# An antibody Fv against a salmonid S100-B-like protein

The target is protein S100-B-like isoform X2 from Salmoninae, or possibly one domain of it.

Target sequence: MTDLESSLATIMEVFHRYAEKEGDKHKLKKSELKDLINEELPALTGQVKDQATMDSLMESLDTDGDSELDFQEFMTFVTMKSCDVYP

Starting Fv: VH: EVKLQQSGAELVKPGASVKLSCTASGFTSPFAIMHWVKQRPGQGLEWIGRILLPYLNTKYDPKFQGKATITVDMYSNIAYLRLTSLTSEDTAVYYCGRWEAFDLSFLWGAGTTVTVSS VL: DIELTQSPSSVPVTLGESVSISCRSSTSFPPDDENVKLYWFLQRPGQSPQLLIYYNTYRASGVSDRFSGSGSGTDFTLRISRVEAGDFGVYYCLQKYRTLYTFGSGTKLEIK

In silico complex, binder last:
Amino acid sequence: MTDLESSLATIMEVFHRYAEKEGDKHKLKKSELKDLINEELPALTGQVKDQATMDSLMESLDTDGDSELDFQEFMTFVTMKSCDVYP
Amino acid sequence: EVKLQQSGAELVKPGASVKLSCTASGFTSPFAIMHWVKQRPGQGLEWIGRILLPYLNTKYDPKFQGKATITVDMYSNIAYLRLTSLTSEDTAVYYCGRWEAFDLSFLWGAGTTVTVSS
Amino acid sequence: DIELTQSPSSVPVTLGESVSISCRSSTSFPPDDENVKLYWFLQRPGQSPQLLIYYNTYRASGVSDRFSGSGSGTDFTLRISRVEAGDFGVYYCLQKYRTLYTFGSGTKLEIK
């Protein structure tokens, strides 16, 4: 398994670990995303404590209006934030 | 900060199509939602639809399905509203609006007047 | 389809008075673990709308604390204390429900 493949597997593992805390293990709720960001991505995002910011982020990322993120939506967030921080 | 500049007024004939533009300038974020809004003379605001910038995913009010098409050129940061099969009912001011997710702000363009006249 | 009905449709107000504007949804908002996606805008004569309140209760940056939003379920209220000359115009609520947004019918605030 290459470094890239291993990195992708790790991302999927982290996503599923936070999604499995409550409810649907294939989607992140707002609270699970907040925890993931603050615990796993503090260098990328800083600490996100404000509920209005989390609601706003979810509104911009939630394509089907179920207030949850699937893995593809989560990867879009990570990719866009990474390119913003690490050009 | 972020500013929205809309294209100029349009005078068009019934049955034609028109494409309106809304250019975002300043420090913009990819985590944004672009909206298009219609206001007929002397009337209230009608939501046409929106595009989520992260995915370019669009949704429209059922009344505008088939009438309106929203697109974005991500490189130039220009949102577009295309209106087809124009009638006198389409005579209105058309606004773009932009929700910036991390700024918690809803910004508005100055509006573009479309006049459909035979 | 969601309908947002604002009442009153017009209200004459004396400077310095306080006033409340209602926004009523035909469908109850989801009460889950997120803020109600309800916005309030003011459109002054001949101008673009301006954001006052987002997510029902949060004031937009630079907006006076004379403006406050409240409500839940199907009934939402914008309160304006000590009305000033710059407050006259038409007020609109905007609600997100699932993937769609809907404007309220509007309330015109005019000088008495």
């Amino acid at each position: 398994m290459t470094d890239l493949e291993s990195s992708l597997a790790t991302i999927m593992e982290v996503f599923h670990r936070y999604a499995e805390k409550e409810g649907d293990k294939h989607k992140l709720k707002k609270s699970e995303l907040k925890d993931l960001i603050n615990e796993e991505l503090p260098a990328l995002t800083g600490q996100v404590k404000d509920q209005a910011t989390m609601d706003s982020l979810m509104e911009s990322l939630d394509t089907d209006g179920d207030s949850e993120l699937d893995f593809q939506e989560f990867m879009t967030f990570v990719t866009m934030k990474s390119c913003d921080v690490y050009p | 900060e972020v500013k929205l500049q809309q294209s100029g007024a349009e005078l068009v004939k019934p049955g034609a199509s028109v494409k309106l533009s809304c250019t975002a300038s300043g420090f913009t974020s990819p985590f944004a939602i672009m909206h298009w809004v219609k206001q007929r003379p002397g009337q209230g605001l009608e939501w046409i639809g929106r595009i989520l910038l992260p995915y370019l995913n669009t949704k429209y009010d059922p009344k505008f399905q088939g009438k309106a098409t929203i697109t974005v050129d991500m490189y130039s940061n220009i949102a577009y509203l295309r209106l087809t099969s124009l009638t006198s009912e389409d005579t209105a001011v058309y606004y773009c609006g932009r929700w910036e997710a991390f700024d918690l702000s809803f910004l508005w363009g100055a509006g573009t007047t479309v006049t459909v006249s035979s | 389809d969601i309908e947002l009905t604002q009442s009153p449709s017009s209200v004459p107000v004396t400077l310095g008075e306080s006033v409340s504007i209602s926004c009523r949804s035909s469908t109850s908002f989801p009460p889950d673990d997120e803020n109600v996606k309800l916005y309030w805008f003011l459109q002054r004569p001949g101008q673009s709308p301006q954001l006052l309140i987002y997510y029902n209760t949060y004031r937009a940056s630079g907006v006076s604390d004379r403006f406050s939003g409240s409500g839940s379920g199907t009934d939402f209220t914008l309160r304006i204390s000590r009305v000033e000359a710059g407050d006259f115009g038409v007020y609109y609520c905007l609600q997100k429900y699932r993937t769609l947004y809907t404007f309220g019918s509007g309330t015109k605030l005019e000088i008495k």

The site comprises a helical stretch from Q51 to L61, the loop through T63 and S67, and a helix bearing E73, F77 and M80. Binder residues carry H: (heavy chain) or L: (light chain), and unprefixed residues are the target's. Numbering is sequential along each chain.

Every structure and effect on binding here is computed, not measured. Each design is made from, and compared with, the best so far, called the working design.

## Design 1: H:32 and L:39

The substitutions are A to R at position H:32, which grazes S60, and Y to L at L:39, which hydrogen-bonds to E59. The pair probably impairs binding, so the starting Fv remains the working design. Neither new residue holds a steady contact. The bulky arginine, the leucine or both could be responsible.

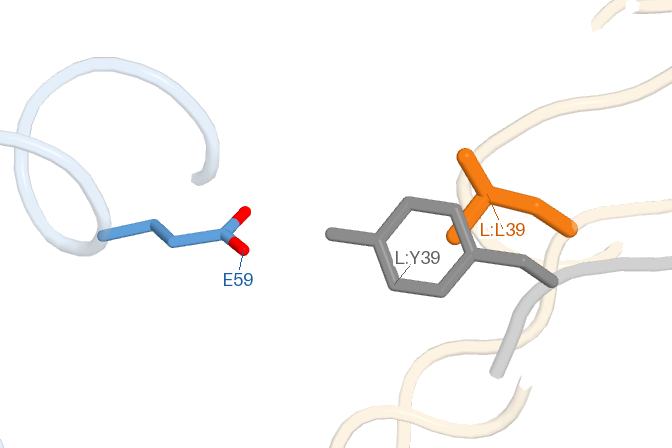
Y to L at L:39 near E59, with the old side chain gray, the new one orange and target residues blue. The close-ups each come from a single predicted structure, whose polar contacts are dashed; the text follows the consensus of the predictions, so the two can differ.

## Design 2: H:30 and H:31

P to T at position H:30 accompanies F to I at H:31. The proline rests on M80, and the phenylalanine on L61, F77 and M80. With these substitutions, binding would probably improve, and this becomes the working design. H:T30 only brushes M80, while H:I31 lies against F77 and K81. A smaller hydrophobe or a freer CDR-H1 backbone may suit this helix.

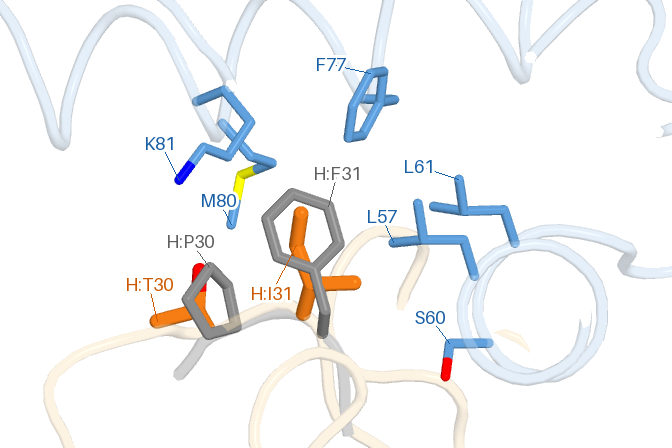
P to T at H:30 and F to I at H:31, with L61, F77, M80 and K81.

## Design 3: H:30 and H:57

T to F at position H:30, at the edge of M80, comes with N to Y at H:57, against T63. The complex is predicted to form far less readily, and both are dropped. The new rings pack against those same residues, so the contacts do not explain the loss.

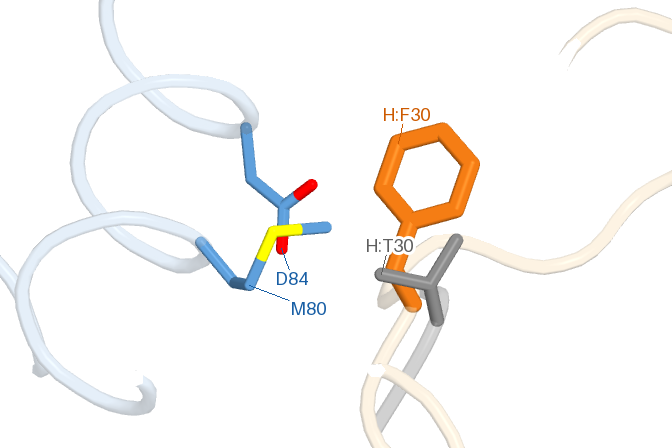
T to F at H:30, with M80 and D84.

## Design 4: H:28 and H:54

Here we have T to S at position H:28, which skims D84, and P to N at H:54, which touches L61. These substitutions leave predicted affinity about the same and are not kept. H:S28 stays peripheral, while H:N54 reaches L61, T76 and M80. A polar amide may gain little from this largely nonpolar patch.

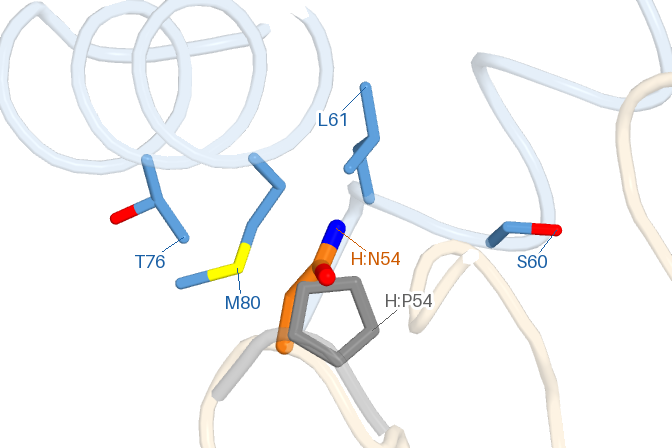
P to N at H:54, with L61, T76 and M80.

## Design 5: H:55 and H:101

Y to N at position H:55 is paired with A to T at H:101. The tyrosine packs against L61, T63, E73 and T76, hydrogen-bonding to L61 and E73. The alanine's backbone bonds to S56. The computed verdict is stabilizing, and both enter the working design.

H:N55 retains just the bond to the L61 backbone. H:T101 keeps its backbone bond, nestles against S56, L57 and S60, and hydrogen-bonds to S60. Threonine's methyl and hydroxyl plausibly suit this mixed surface, though either substitution could supply the gain.

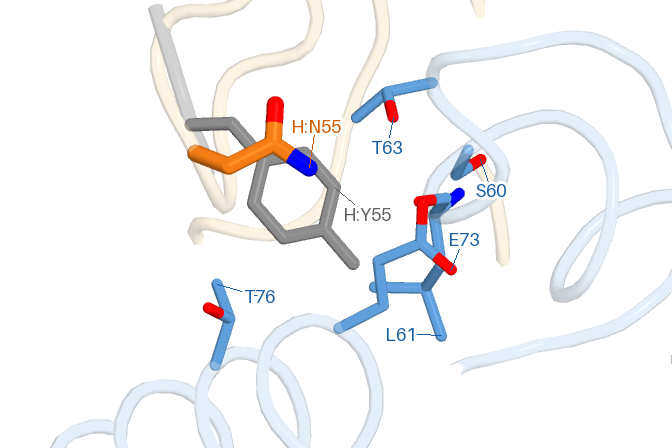
Y to N at H:55, with L61, T63, E73 and T76.

## Design 6: H:101 and L:55

The substitutions are T to I at position H:101, which bonds to S60, and Y to F at L:55. This tyrosine covers A52, D55 and S56 and hydrogen-bonds to E59 and the S56 backbone. The pair probably impairs binding severely and is discarded. Both replacements preserve the packing but lose the side-chain hydrogen bonds, suggesting that at least one hydroxyl matters.

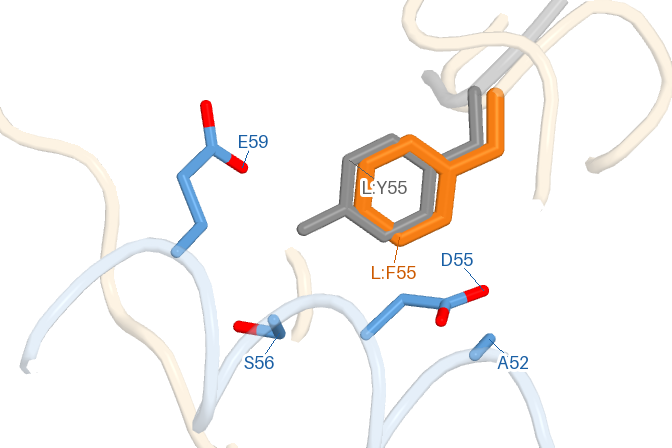
Y to F at L:55, with A52, D55, S56 and E59.

## Design 7: H:55 and L:54

N to Y at position H:55, bonded to the L61 backbone, joins Y to H at L:54, a framework residue grazing A52. Were these made, binding would probably be compromised, so the working design stands. H:Y55 recovers its former contacts and L:H54 stays marginal, but H:L52 loses S60. The larger footprint may come at its neighbours' expense.

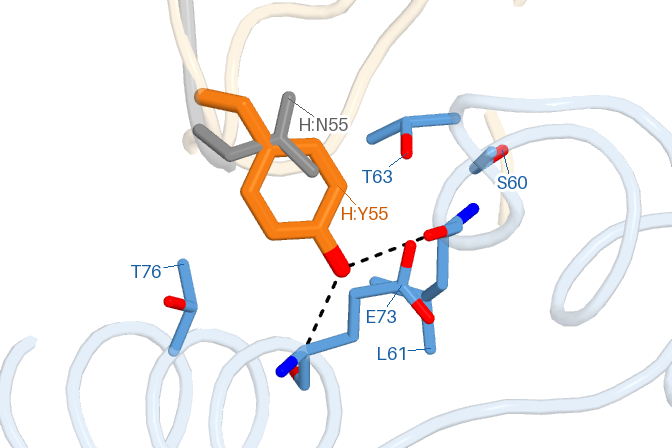
N to Y at H:55, with S60, L61, T63 and E73.

## Design 8: H:101 and L:55

Now T to N at position H:101 accompanies Y to D at L:55, replacing residues that hydrogen-bond to S60 and E59, respectively. The complex is expected to form far less readily, and neither is kept. The modelled placement is too uncertain to assign contacts. An aspartate near D55 and E59 could well be repelled.

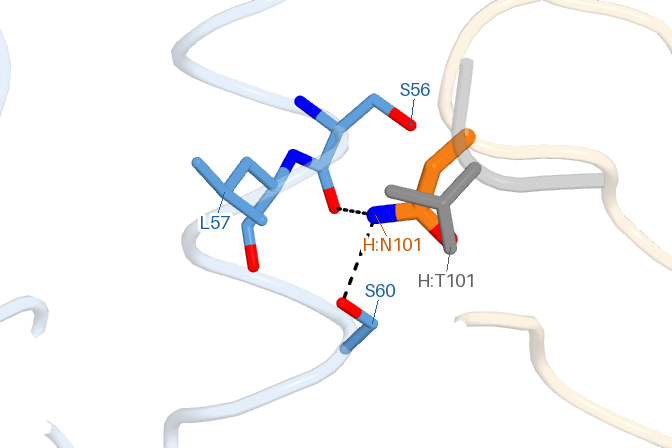
T to N at H:101, with S56, L57 and S60.

## Design 9: H:54

The sole substitution is P to Y at position H:54, where proline contacts L61 and M80. It boosts predicted affinity and enters the working design. The tyrosine lies against S60, L61, E73, T76 and F77 and hydrogen-bonds to the L61 backbone. Elsewhere, H:T30 and H:R50 gain bonds to the backbones of M80 and T63. The ring probably fills space between the helices that proline cannot.

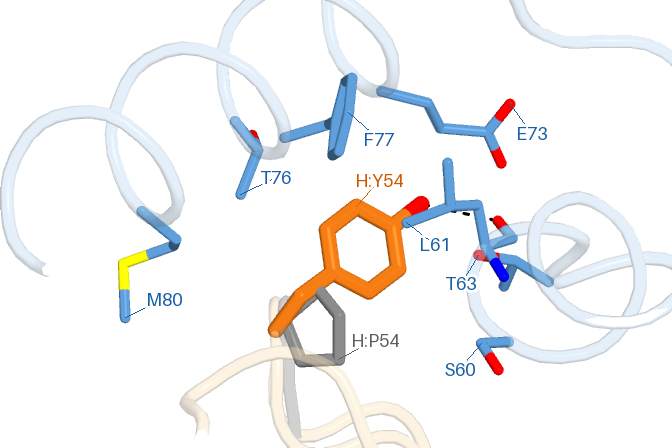
P to Y at H:54, with S60, L61, E73, T76 and F77.

## Design 10: H:102 and L:55

F to S at position H:102, which rests on L57, is combined with Y to T at L:55, which spans A52 to E59. The predicted effect is destabilizing, and both are set aside. H:S102 has no lasting contact, and L:T55 touches only D55. These short side chains probably cannot cover the helix as the rings do.

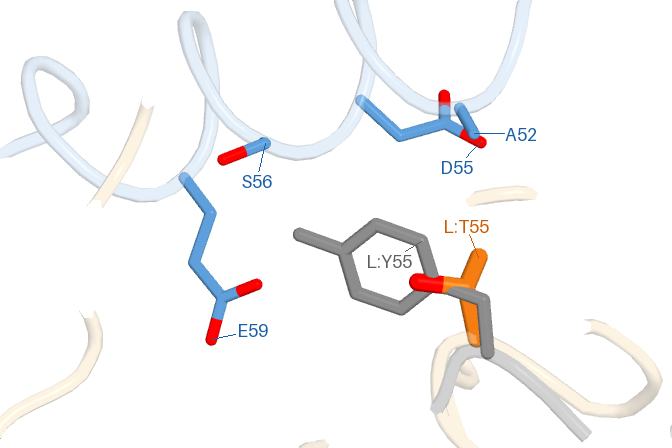
Y to T at L:55, with A52, D55, S56 and E59.

## Design 11: H:55 and L:58

N to Y at position H:55, now hydrogen-bonded to T63, comes with Y to H at L:58, which leans on A52. Together they probably impair binding greatly, leaving the working design unchanged. H:Y55 again reaches L61 and E73, but L:H58 hardly meets A52, and H:T30 and H:R50 lose their bonds to the target backbone. Adjacent tyrosines at H:54 and H:55 may compete for one patch.

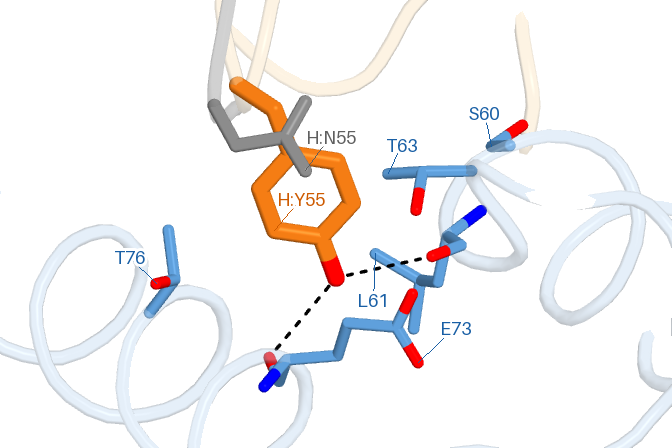
N to Y at H:55, with L61, T63, E73 and T76.

## Design 12: L:39

Y to N at position L:39 replaces a hydrogen-bond partner of E59. With this substitution, binding would probably be little changed, and it is not adopted. The asparagine makes no stable contact, while salt bridges appear from L:E34 to K30 and from L:K37 to D55. The E59 bond seems dispensable, so its loss alone may not explain design 1.

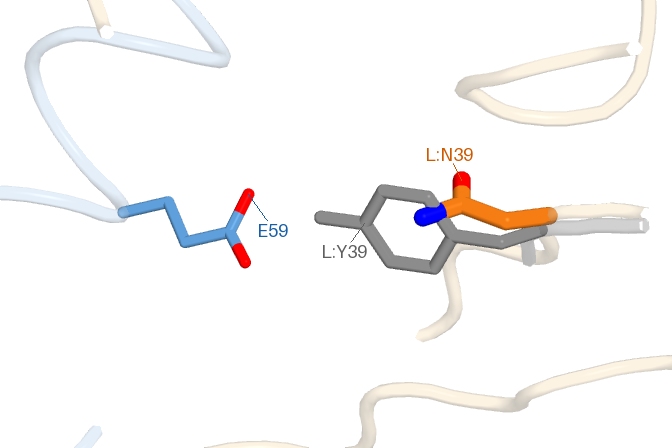
Y to N at L:39, with E59.

## Design 13: H:54 and H:59

Y to K at position H:54, between L61 and F77, is paired with K to R at H:59, which brushes T63 and D64. The complex is predicted to form much less readily, so both are dropped. H:R59 bonds to the T63 backbone while H:R50 loses that bond. H:K54 touches L61, T76 and M80 but misses F77. A flexible, charged side chain probably suits this patch poorly.

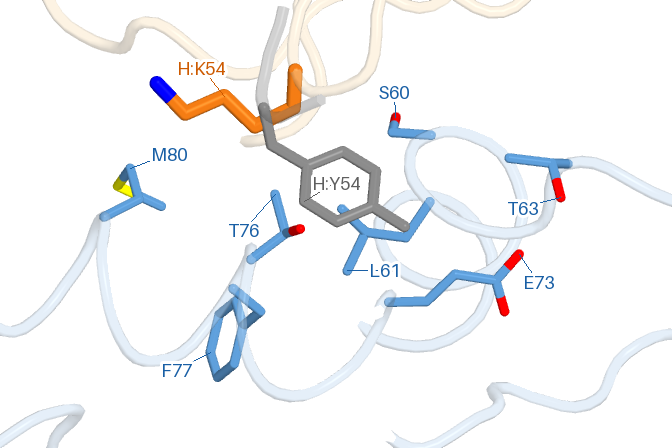
Y to K at H:54, with L61, T76, F77 and M80.

## Design 14: H:54 and L:34

The substitutions are Y to F at position H:54, bonded to the L61 backbone, and E to D at L:34, which bonds to S67 and sits near the like-charged D55. They roughly preserve predicted affinity, and the working design stays. H:F54 keeps most of the packing without the hydrogen bond, while L:D34 forms a salt bridge with K30 and bonds to Q51. The ring seems to matter more than the hydroxyl, unless L:D34 masks a loss.

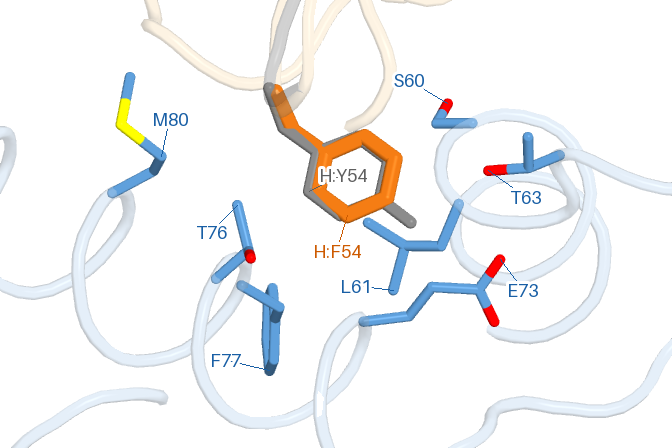
Y to F at H:54, with L61, E73, T76 and F77.

## Design 15: H:31 and H:101

I to F at position H:31, against F77, joins T to A at H:101, against S56, L57 and S60. The computed verdict is destabilizing, and neither is retained. H:F31 spreads over L61, F77, M80 and K81, but H:A101 keeps only its backbone bond to S56. Losing threonine's fit is a plausible cause, though phenylalanine may also crowd its neighbours.

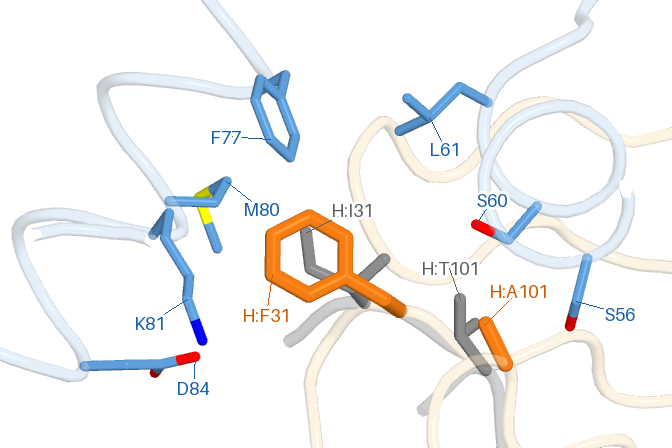
I to F at H:31 and T to A at H:101, with S56, S60, F77 and M80.

## What the predictions favor

The best overall is design 9, with a confidently modelled interface and far better predicted binding than the start. It carries H:T30, H:I31, H:Y54, H:N55 and H:T101, and its light chain is unchanged.

Final Fv: VH: EVKLQQSGAELVKPGASVKLSCTASGFTSTIAIMHWVKQRPGQGLEWIGRILLYNLNTKYDPKFQGKATITVDMYSNIAYLRLTSLTSEDTAVYYCGRWETFDLSFLWGAGTTVTVSS VL: DIELTQSPSSVPVTLGESVSISCRSSTSFPPDDENVKLYWFLQRPGQSPQLLIYYNTYRASGVSDRFSGSGSGTDFTLRISRVEAGDFGVYYCLQKYRTLYTFGSGTKLEIK

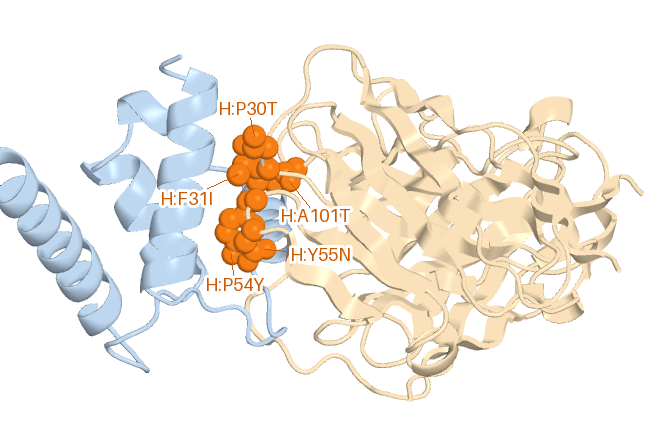
The final complex, with the target pale blue, the binder pale orange and side chains that differ from the start as orange spheres.

The predictions most clearly favor an aromatic ring at H:54, against L61, T76 and F77. Evidence from paired substitutions also supports threonine at H:30 beside M80, isoleucine at H:31 on F77, and a compact asparagine at H:55 by T63. Along the helix from A52 to S60, they favor side chains that both pack and hydrogen-bond, namely H:T101 and L:Y55, with H:F102 covering L57.

Substitutions to avoid, all inferred from pairs, are lysine at H:54, tyrosine at H:55, large rings at H:30 and H:57 together, and replacements of H:T101 or L:Y55, especially an acid facing D55 and E59. Extra contacts alone do not ensure better predicted binding.